# Mutations in a minibinder against the ATP-binding domain of DBP9

The target is the helicase ATP-binding domain of the ATP-dependent RNA helicase DBP9 from *Eremothecium gossypii*. The site is a largely hydrophobic surface formed by two helices and neighbouring strands, bordered by polar and charged residues. The 65-residue binder meets it with an N-terminal loop and two helices.

Target sequence: PLALEQKRDIIAKASTGSGKTLAYLIPVVQTILEHKSTQGADRTTGTLGVVLVPTRELAQQVRVVLEKLVLYCSKDIRLLNISANVDDSVLGPLLAENPEIIISTPSQLVKILEGKHLQTISLRDLRFLVIDEVDLILTFGYQEDLLKISQYLPLKKNLQAFLMSATLNEEIQELKTKFCRSPAIL

Starting binder: QFELKDALKNRNEESFMKFLRFARDFYYEFLSESGGLDEEEIEEELEEFMELFVAIAEIMFGRNN

Computed backbone of the complex, before any changes:
Amino acid sequence: PLALEQKRDIIAKASTGSGKTLAYLIPVVQTILEHKSTQGADRTTGTLGVVLVPTRELAQQVRVVLEKLVLYCSKDIRLLNISANVDDSVLGPLLAENPEIIISTPSQLVKILEGKHLQTISLRDLRFLVIDEVDLILTFGYQEDLLKISQYLPLKKNLQAFLMSATLNEEIQELKTKFCRSPAIL
Amino acid sequence: QFELKDALKNRNEESFMKFLRFARDFYYEFLSESGGLDEEEIEEELEEFMELFVAIAEIMFGRNN
Repeated sequence: PLALEQKRDIIAKASTGSGKTLAYLIPVVQTILEHKSTQGADRTTGTLGVVLVPTRELAQQVRVVLEKLVLYCSKDIRLLNISANVDDSVLGPLLAENPEIIISTPSQLVKILEGKHLQTISLRDLRFLVIDEVDLILTFGYQEDLLKISQYLPLKKNLQAFLMSATLNEEIQELKTKFCRSPAIL
Repeated sequence: QFELKDALKNRNEESFMKFLRFARDFYYEFLSESGGLDEEEIEEELEEFMELFVAIAEIMFGRNN
């Protein structure tokens, strides 16, 4: 019943580039499909996965990869890149559909979570948090945004975190402490 | 019919190997469609990917190795 006790957070060294993103996205999508199968027709309504990336360009690359992966899924998995260059008038309705996976830069997710101009998403049901290219995210100075995001997350025992970085150094220690319980280091 | 979900339905060795094969084939197709890599480069990328993917999949779906 407490399956989360058997699922460790993951910290992995991975070279830069979007290709290795699939190494975590495929397992995450598989788990979401299993979750949707046990929930019945339309029981779950919240966002289940968030992928944080350092740039809008990488967010789009992740979206493209996910679109191809979802073609192999028997259940609809709705994806939304909230860092895409679209008007708020287009983004709001898409957020209202409660996409299962959201892809974003940290600052854009903070903007959406703080909710002043767009329909707010709920991370209450979140099961997976991916922070990709962690070393670059830290270089871009997103630490404050990550702290803000952490305040909207469910308890760590209900969440599995994936931290992916080209280098594994002491700079990620604060993120490990903030987002992980007992991570496997790959 | 989508087979990704069914690859891990039983959580046994056969199902796990199907999941690994799917991931490998999917990533190979992704690399081939993207262009820019020759076959040797694709093989290197695929080897690195599978090493990482297997480790992640064992953690998420394995028998507590």

All structures and effects on binding described here are computed, not measured. Each mutant is compared with the parent sequence, meaning the best design up to that point.

## 1. Binder positions 49 and 52

Phe49→Leu/Leu52→Ile, both in helix 2, is predicted to impair binding. Leu49 keeps target Ala23 but no longer reaches Leu22, while Ile52 retains Ala23 and adds target Lys20. Nearby, binder Phe26 also leaves target Leu22, though it gains other contacts. Thinner coverage of this hydrophobic patch may explain the result, and the parent sequence is kept.

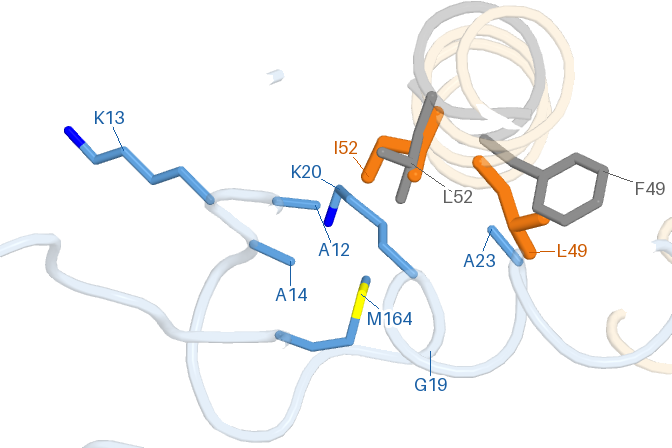
Phe49→Leu/Leu52→Ile near target Gly19, Lys20 and Ala23, with old side chains in gray, new ones in orange and target residues in blue. Only one of the repeated predictions is pictured each time, with dashes for its possible hydrogen bonds; the text follows the consensus of the predictions, so the two can differ.

## 2. Binder positions 2 and 7

The loop mutant Phe2→Tyr/Ala7→Leu is predicted to leave binding essentially unchanged. The ring at position 2 trades target Leu33 and Cys73 for Tyr72, and position 7 has no stable contact as either residue. New polar links from binder Glu3 and Lys5 to target Ser74 and Asp76 bring no net benefit. Neither mutation is retained.

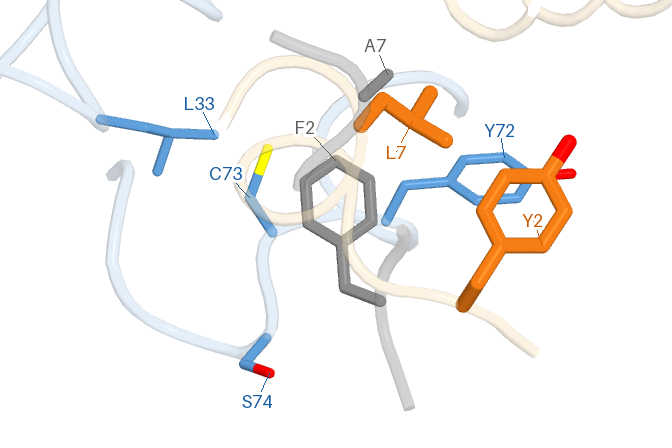
Phe2→Tyr/Ala7→Leu with target Leu33, Tyr72, Cys73 and Ser74.

## 3. Binder positions 5 and 56

Lys5→Thr/Ile56→Val, in the loop and helix 2 respectively, is predicted to improve binding. Thr5 hydrogen-bonds to target Ser74, and the backbone bond that Lys5 made to target Gln30 passes to binder Leu4, which also gains target Leu69. Val56, one carbon smaller than isoleucine, gives up target Ala23 but still packs against Ile10, Tyr24 and Pro27. A better-seated loop is a plausible cause, although the two contributions cannot be separated. This mutant becomes the parent sequence.

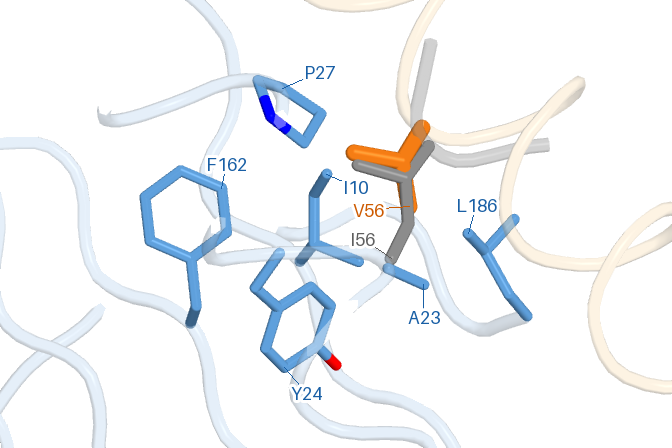
Ile56→Val among target Ile10, Ala23, Tyr24 and Pro27.

## 4. Binder positions 3 and 56

With Glu3→Gln/Val56→Glu, the prediction is severely impaired binding, and the binder cannot be placed reliably on the target. In the parent sequence, loop residue Glu3 rests against target Ser74, and Val56 fits among target Ile10, Tyr24 and Pro27. Burying a carboxylate in that nonpolar setting is probably costly, though the loop mutation may contribute. Both are discarded.

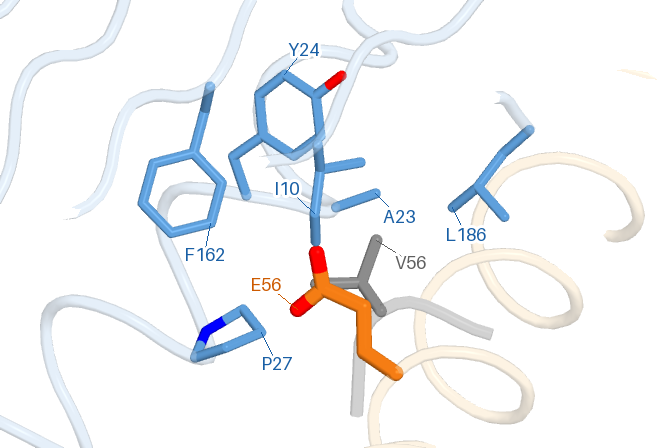
Val56→Glu overlaid on the parent pose, near target Ile10, Tyr24 and Pro27.

## 5. Binder positions 4 and 53

Leu4→Ala/Phe53→Pro is predicted to impair binding greatly. Loop residue Leu4 packs against target Leu33 and Leu69 and makes backbone hydrogen bonds to Gln30 and Tyr72; alanine holds none of these. In helix 2, Pro53 touches target Gly19 and Ala23 but loses Ile26 and Pro27, and proline may also distort the helix. The binder shifts, and the salt bridge from its Arg11 to target Glu34 breaks. The parent sequence stands.

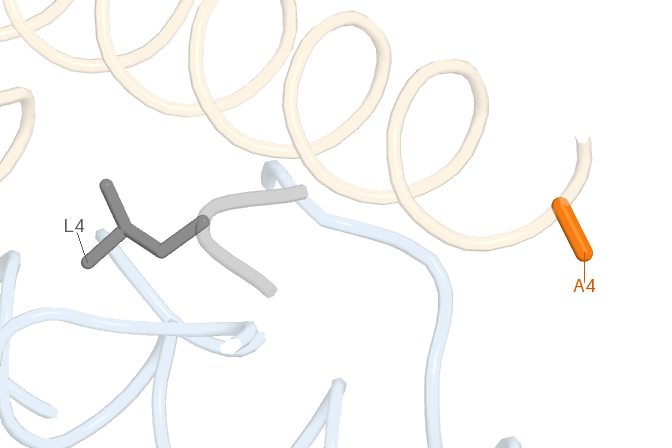
Leu4→Ala with the old binder overlaid on the new pose, where no target residue is close enough to be drawn.

## 6. Binder positions 30 and 45

No appreciable change in binding is predicted for Phe30→Ile/Glu45→Pro. In helix 1, Ile30 contacts target Val65 in place of Gly19 and Leu22, exchanging one nonpolar contact surface for another. In helix 2, Pro45 only grazes target Lys20, with which glutamate formed a salt bridge. That bridge appears dispensable, perhaps because binder Glu48 pairs with the same lysine. The mutations are not carried forward.

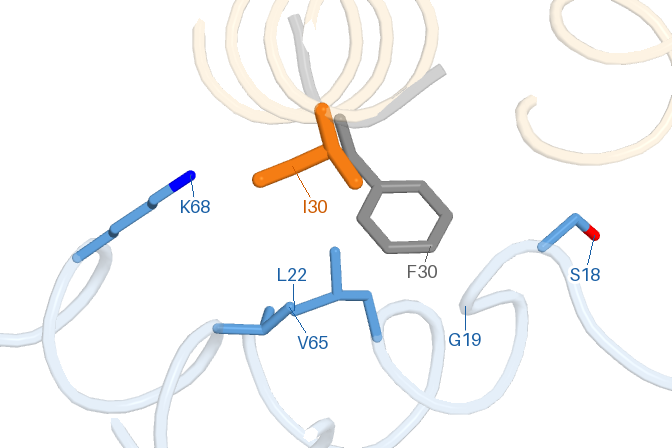
Phe30→Ile beside target Gly19, Leu22 and Val65.

## 7. Binder positions 8 and 53

Leu8→Met/Phe53→Met, in the loop and helix 2, is predicted to impair binding markedly. The direct contacts do not explain this: Met8 still meets target Gln30, and Met53 still meets Ala23, Ile26 and Pro27. Flexible methionine may support the interface less well than a rigid ring. Elsewhere, binder Leu4, Thr5 and Tyr27 each lose a hydrogen bond, and Arg11 approaches the like-charged target Lys7. The mutant is set aside.

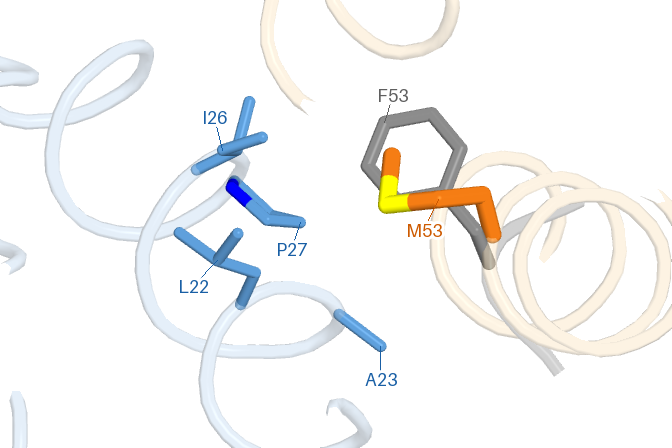
Phe53→Met against target Leu22, Ala23, Ile26 and Pro27.

## 8. Binder positions 33 and 45

For Glu33→Gln/Glu45→Asn, which alters one residue in each helix, predicted binding stays about level. Salt bridges to target Lys68 and Lys20 become hydrogen bonds to the same lysines. Neutral amides seem to suffice here, possibly because water weakens charge pairs at the edge of an interface. The parent sequence is unchanged.

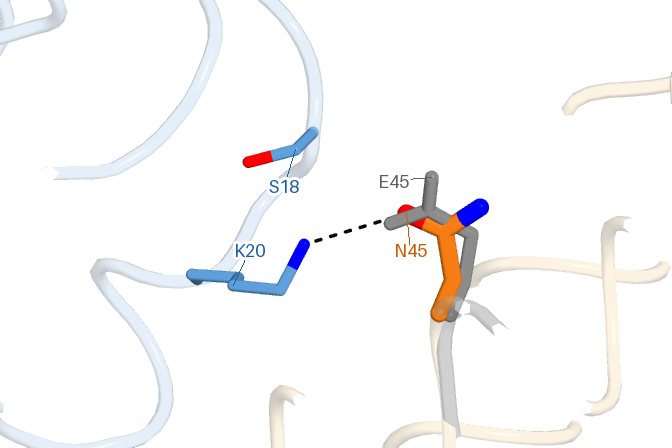
Glu45→Asn near target Ser18 and Lys20.

## 9. Binder positions 4 and 48

Leu4→Asn/Glu48→Tyr is predicted to impair binding substantially. Asn4 merely brushes target Tyr72, Cys73 and Ser74, losing leucine's packing and both backbone bonds; a polar amide is probably a poor match for target Leu33 and Leu69. In helix 2, Tyr48 replaces the salt bridge to target Lys20 with packing on Ala14 and Lys20 and a hydrogen bond to the Lys13 backbone. Neither mutation is kept.

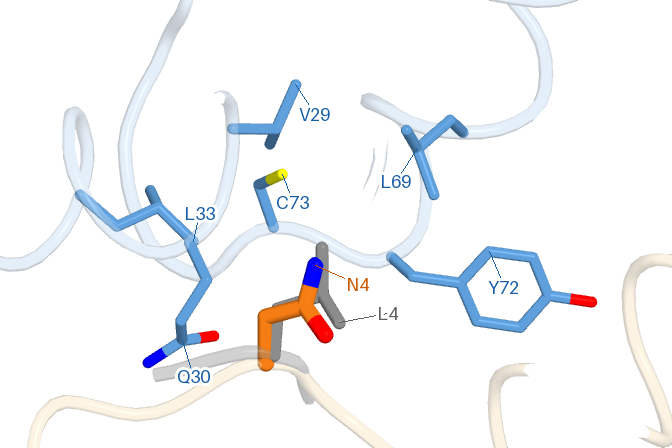
Leu4→Asn with target Gln30, Leu33, Leu69 and Tyr72.

## 10. Binder positions 2 and 19

Phe2→Tyr/Phe19→Tyr is predicted to improve binding. In helix 1, Tyr19 preserves the ring's packing against target Ile26 and Gln30 and adds a hydrogen bond to the Ile26 backbone. Position 2 only skims target Tyr72 before and after, but neighbouring binder Glu3 gains packing on target Cys73 and hydrogen bonds to Ser74. Since Phe2→Tyr was part of the neutral mutant 2, Tyr19 is the likelier contributor, though it is never tested alone. Both mutations enter the parent sequence.

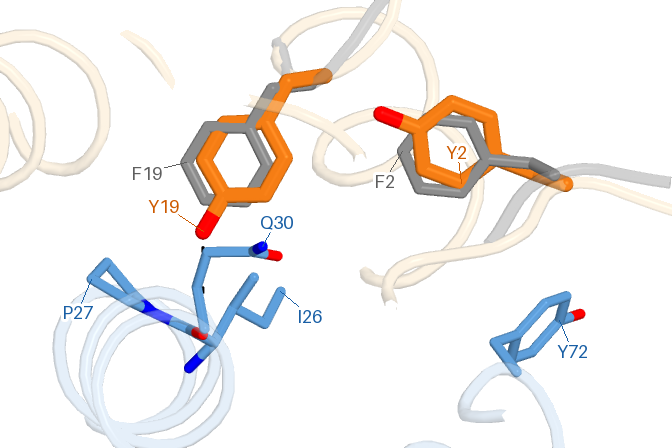
Phe2→Tyr/Phe19→Tyr with target Ile26, Pro27, Gln30 and Tyr72.

## 11. Binder positions 4 and 53

Leu4→Val/Phe53→Ser is predicted to impair binding strongly. Valine, although hydrophobic, makes no lasting target contact, suggesting that leucine's length or shape is needed to seat the loop. Binder Glu3 also lets go of target Cys73 and Ser74. Ser53 keeps only target Ala23, leaving Ile26 and Pro27 without their aromatic partner. The parent sequence is retained.

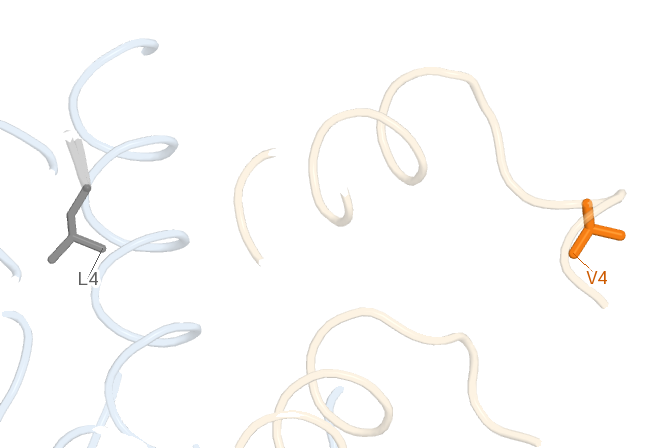
Leu4→Val with the old binder overlaid on the new pose and no target residue near enough to show.

## 12. Binder positions 3 and 26

For Glu3→Ser/Phe26→Met, the calculation points to greatly impaired binding. Ser3 loses glutamate's hydrogen bonds to target Ser74, and adjacent Leu4 loses its backbone bonds. In helix 1, Phe26 spans target Leu22, Val65, Lys68, Leu69 and Tyr72, whereas Met26 reaches only Leu22 and Leu69. A narrow side chain apparently cannot cover this broad patch, but either mutation could drive the loss. Both are dropped.

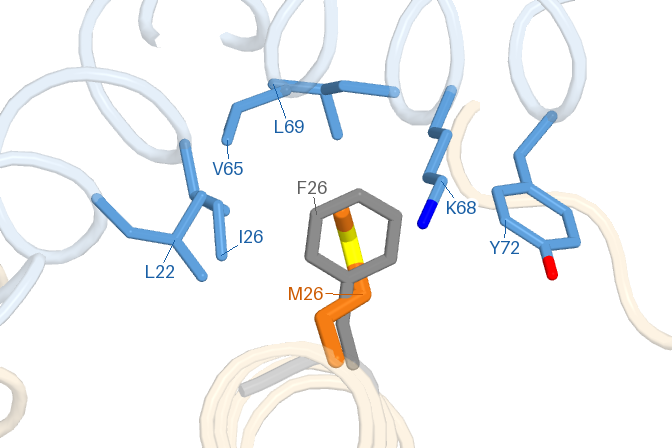
Phe26→Met among target Leu22, Val65, Lys68, Leu69 and Tyr72.

## 13. Binder positions 3 and 53

Glu3→Phe/Phe53→Leu is predicted to impair binding by a wide margin. Phe3 cannot reproduce the side-chain hydrogen bonding to target Ser74 and has only marginal contact with Tyr72. Leu53 keeps target Ala23 and Pro27 but misses Ile26, and binder Tyr19 loses its bond to that residue's backbone. The loop and the central packing may both suffer, and the mutant is not adopted.

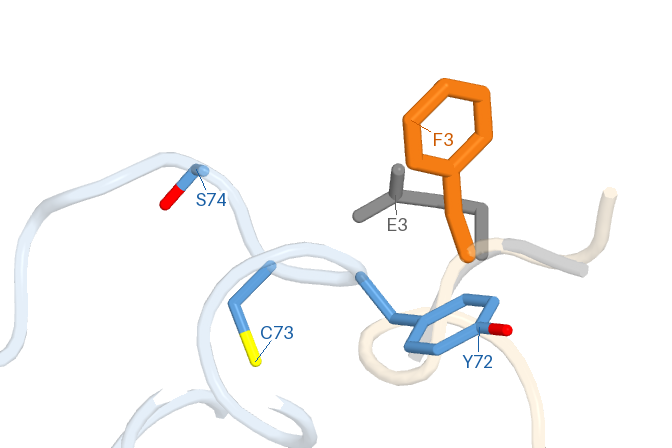
Glu3→Phe near target Tyr72, Cys73 and Ser74.

## 14. Binder positions 45 and 55

The helix 2 mutant Glu45→Asp/Ala55→Leu is predicted to impair binding. Asp45 preserves the salt bridge to target Lys20, and Leu55, like alanine, contacts Leu186, so the local contacts offer no explanation. Position 45 seemed tolerant in mutants 6 and 8, which casts suspicion on the bulkier Leu55. It may nudge the binder, as distant Glu3 loses its hold on target Cys73 and Ser74. The parent sequence stays.

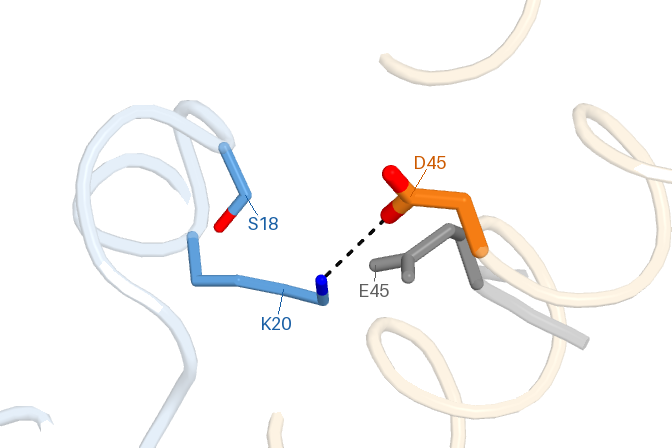
Glu45→Asp beside target Ser18 and Lys20.

## 15. Binder positions 53 and 61

Phe53→His/Phe61→Leu, also in helix 2, is predicted to impair binding severely. His53 retains all three of phenylalanine's target partners and adds a hydrogen bond to the Ala23 backbone, but its polar ring may be costly to bury. Leu61 keeps target Gln30 and loses Pro27, while binder Glu3 again releases target Cys73 and Ser74. These mutations are not kept.

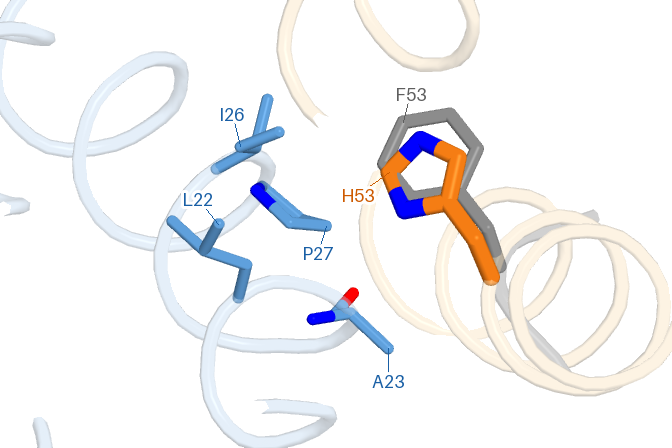
Phe53→His against target Leu22, Ala23, Ile26 and Pro27.

## The resulting design and what the target favors

The best design is mutant 10, which carries Phe2→Tyr/Lys5→Thr/Phe19→Tyr/Ile56→Val. It is predicted to bind far better than the starting binder, and its interface is modelled with confidence.

Final binder: QYELTDALKNRNEESFMKYLRFARDFYYEFLSESGGLDEEEIEEELEEFMELFVAVAEIMFGRNN

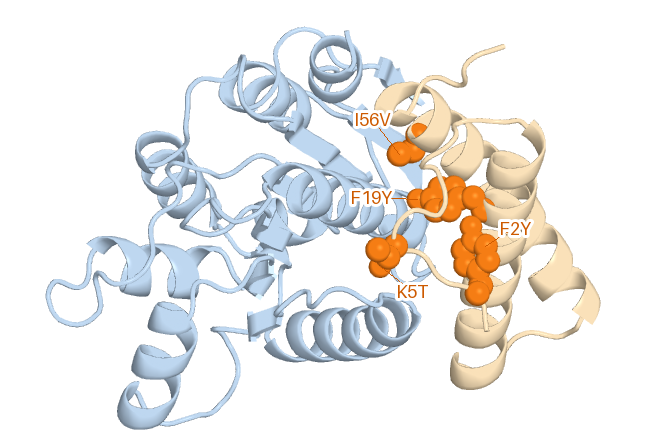
The final complex, with the target in pale blue, the binder in pale orange and side chains that differ from the start as orange spheres.

Because every mutant carries two mutations, preferences at single positions are inferences. The predictions favor a hydrophobic centre rich in aromatic rings: binder Phe53 over target Ala23, Ile26 and Pro27, Phe26 across the patch from Leu22 to Tyr72, and Phe49 and Phe61 in support. All five replacements of Phe53 occur in mutants with large predicted losses. Position 56 suits a compact nonpolar residue such as valine, and position 19 a tyrosine that can both pack and bond to the target backbone.

In the binder loop, the predictions favor Leu4 as a hydrophobic anchor near target Leu69 and Tyr72, flanked by Glu3 and Thr5 hydrogen-bonding to target Ser74. Positions 30, 33 and 45 appear more forgiving, and the salt bridges from the latter two seem optional. The changes to avoid are charge at position 56, a shorter or polar residue at 4, loss of phenylalanine at 26 or 53 and, more tentatively, added bulk at 55.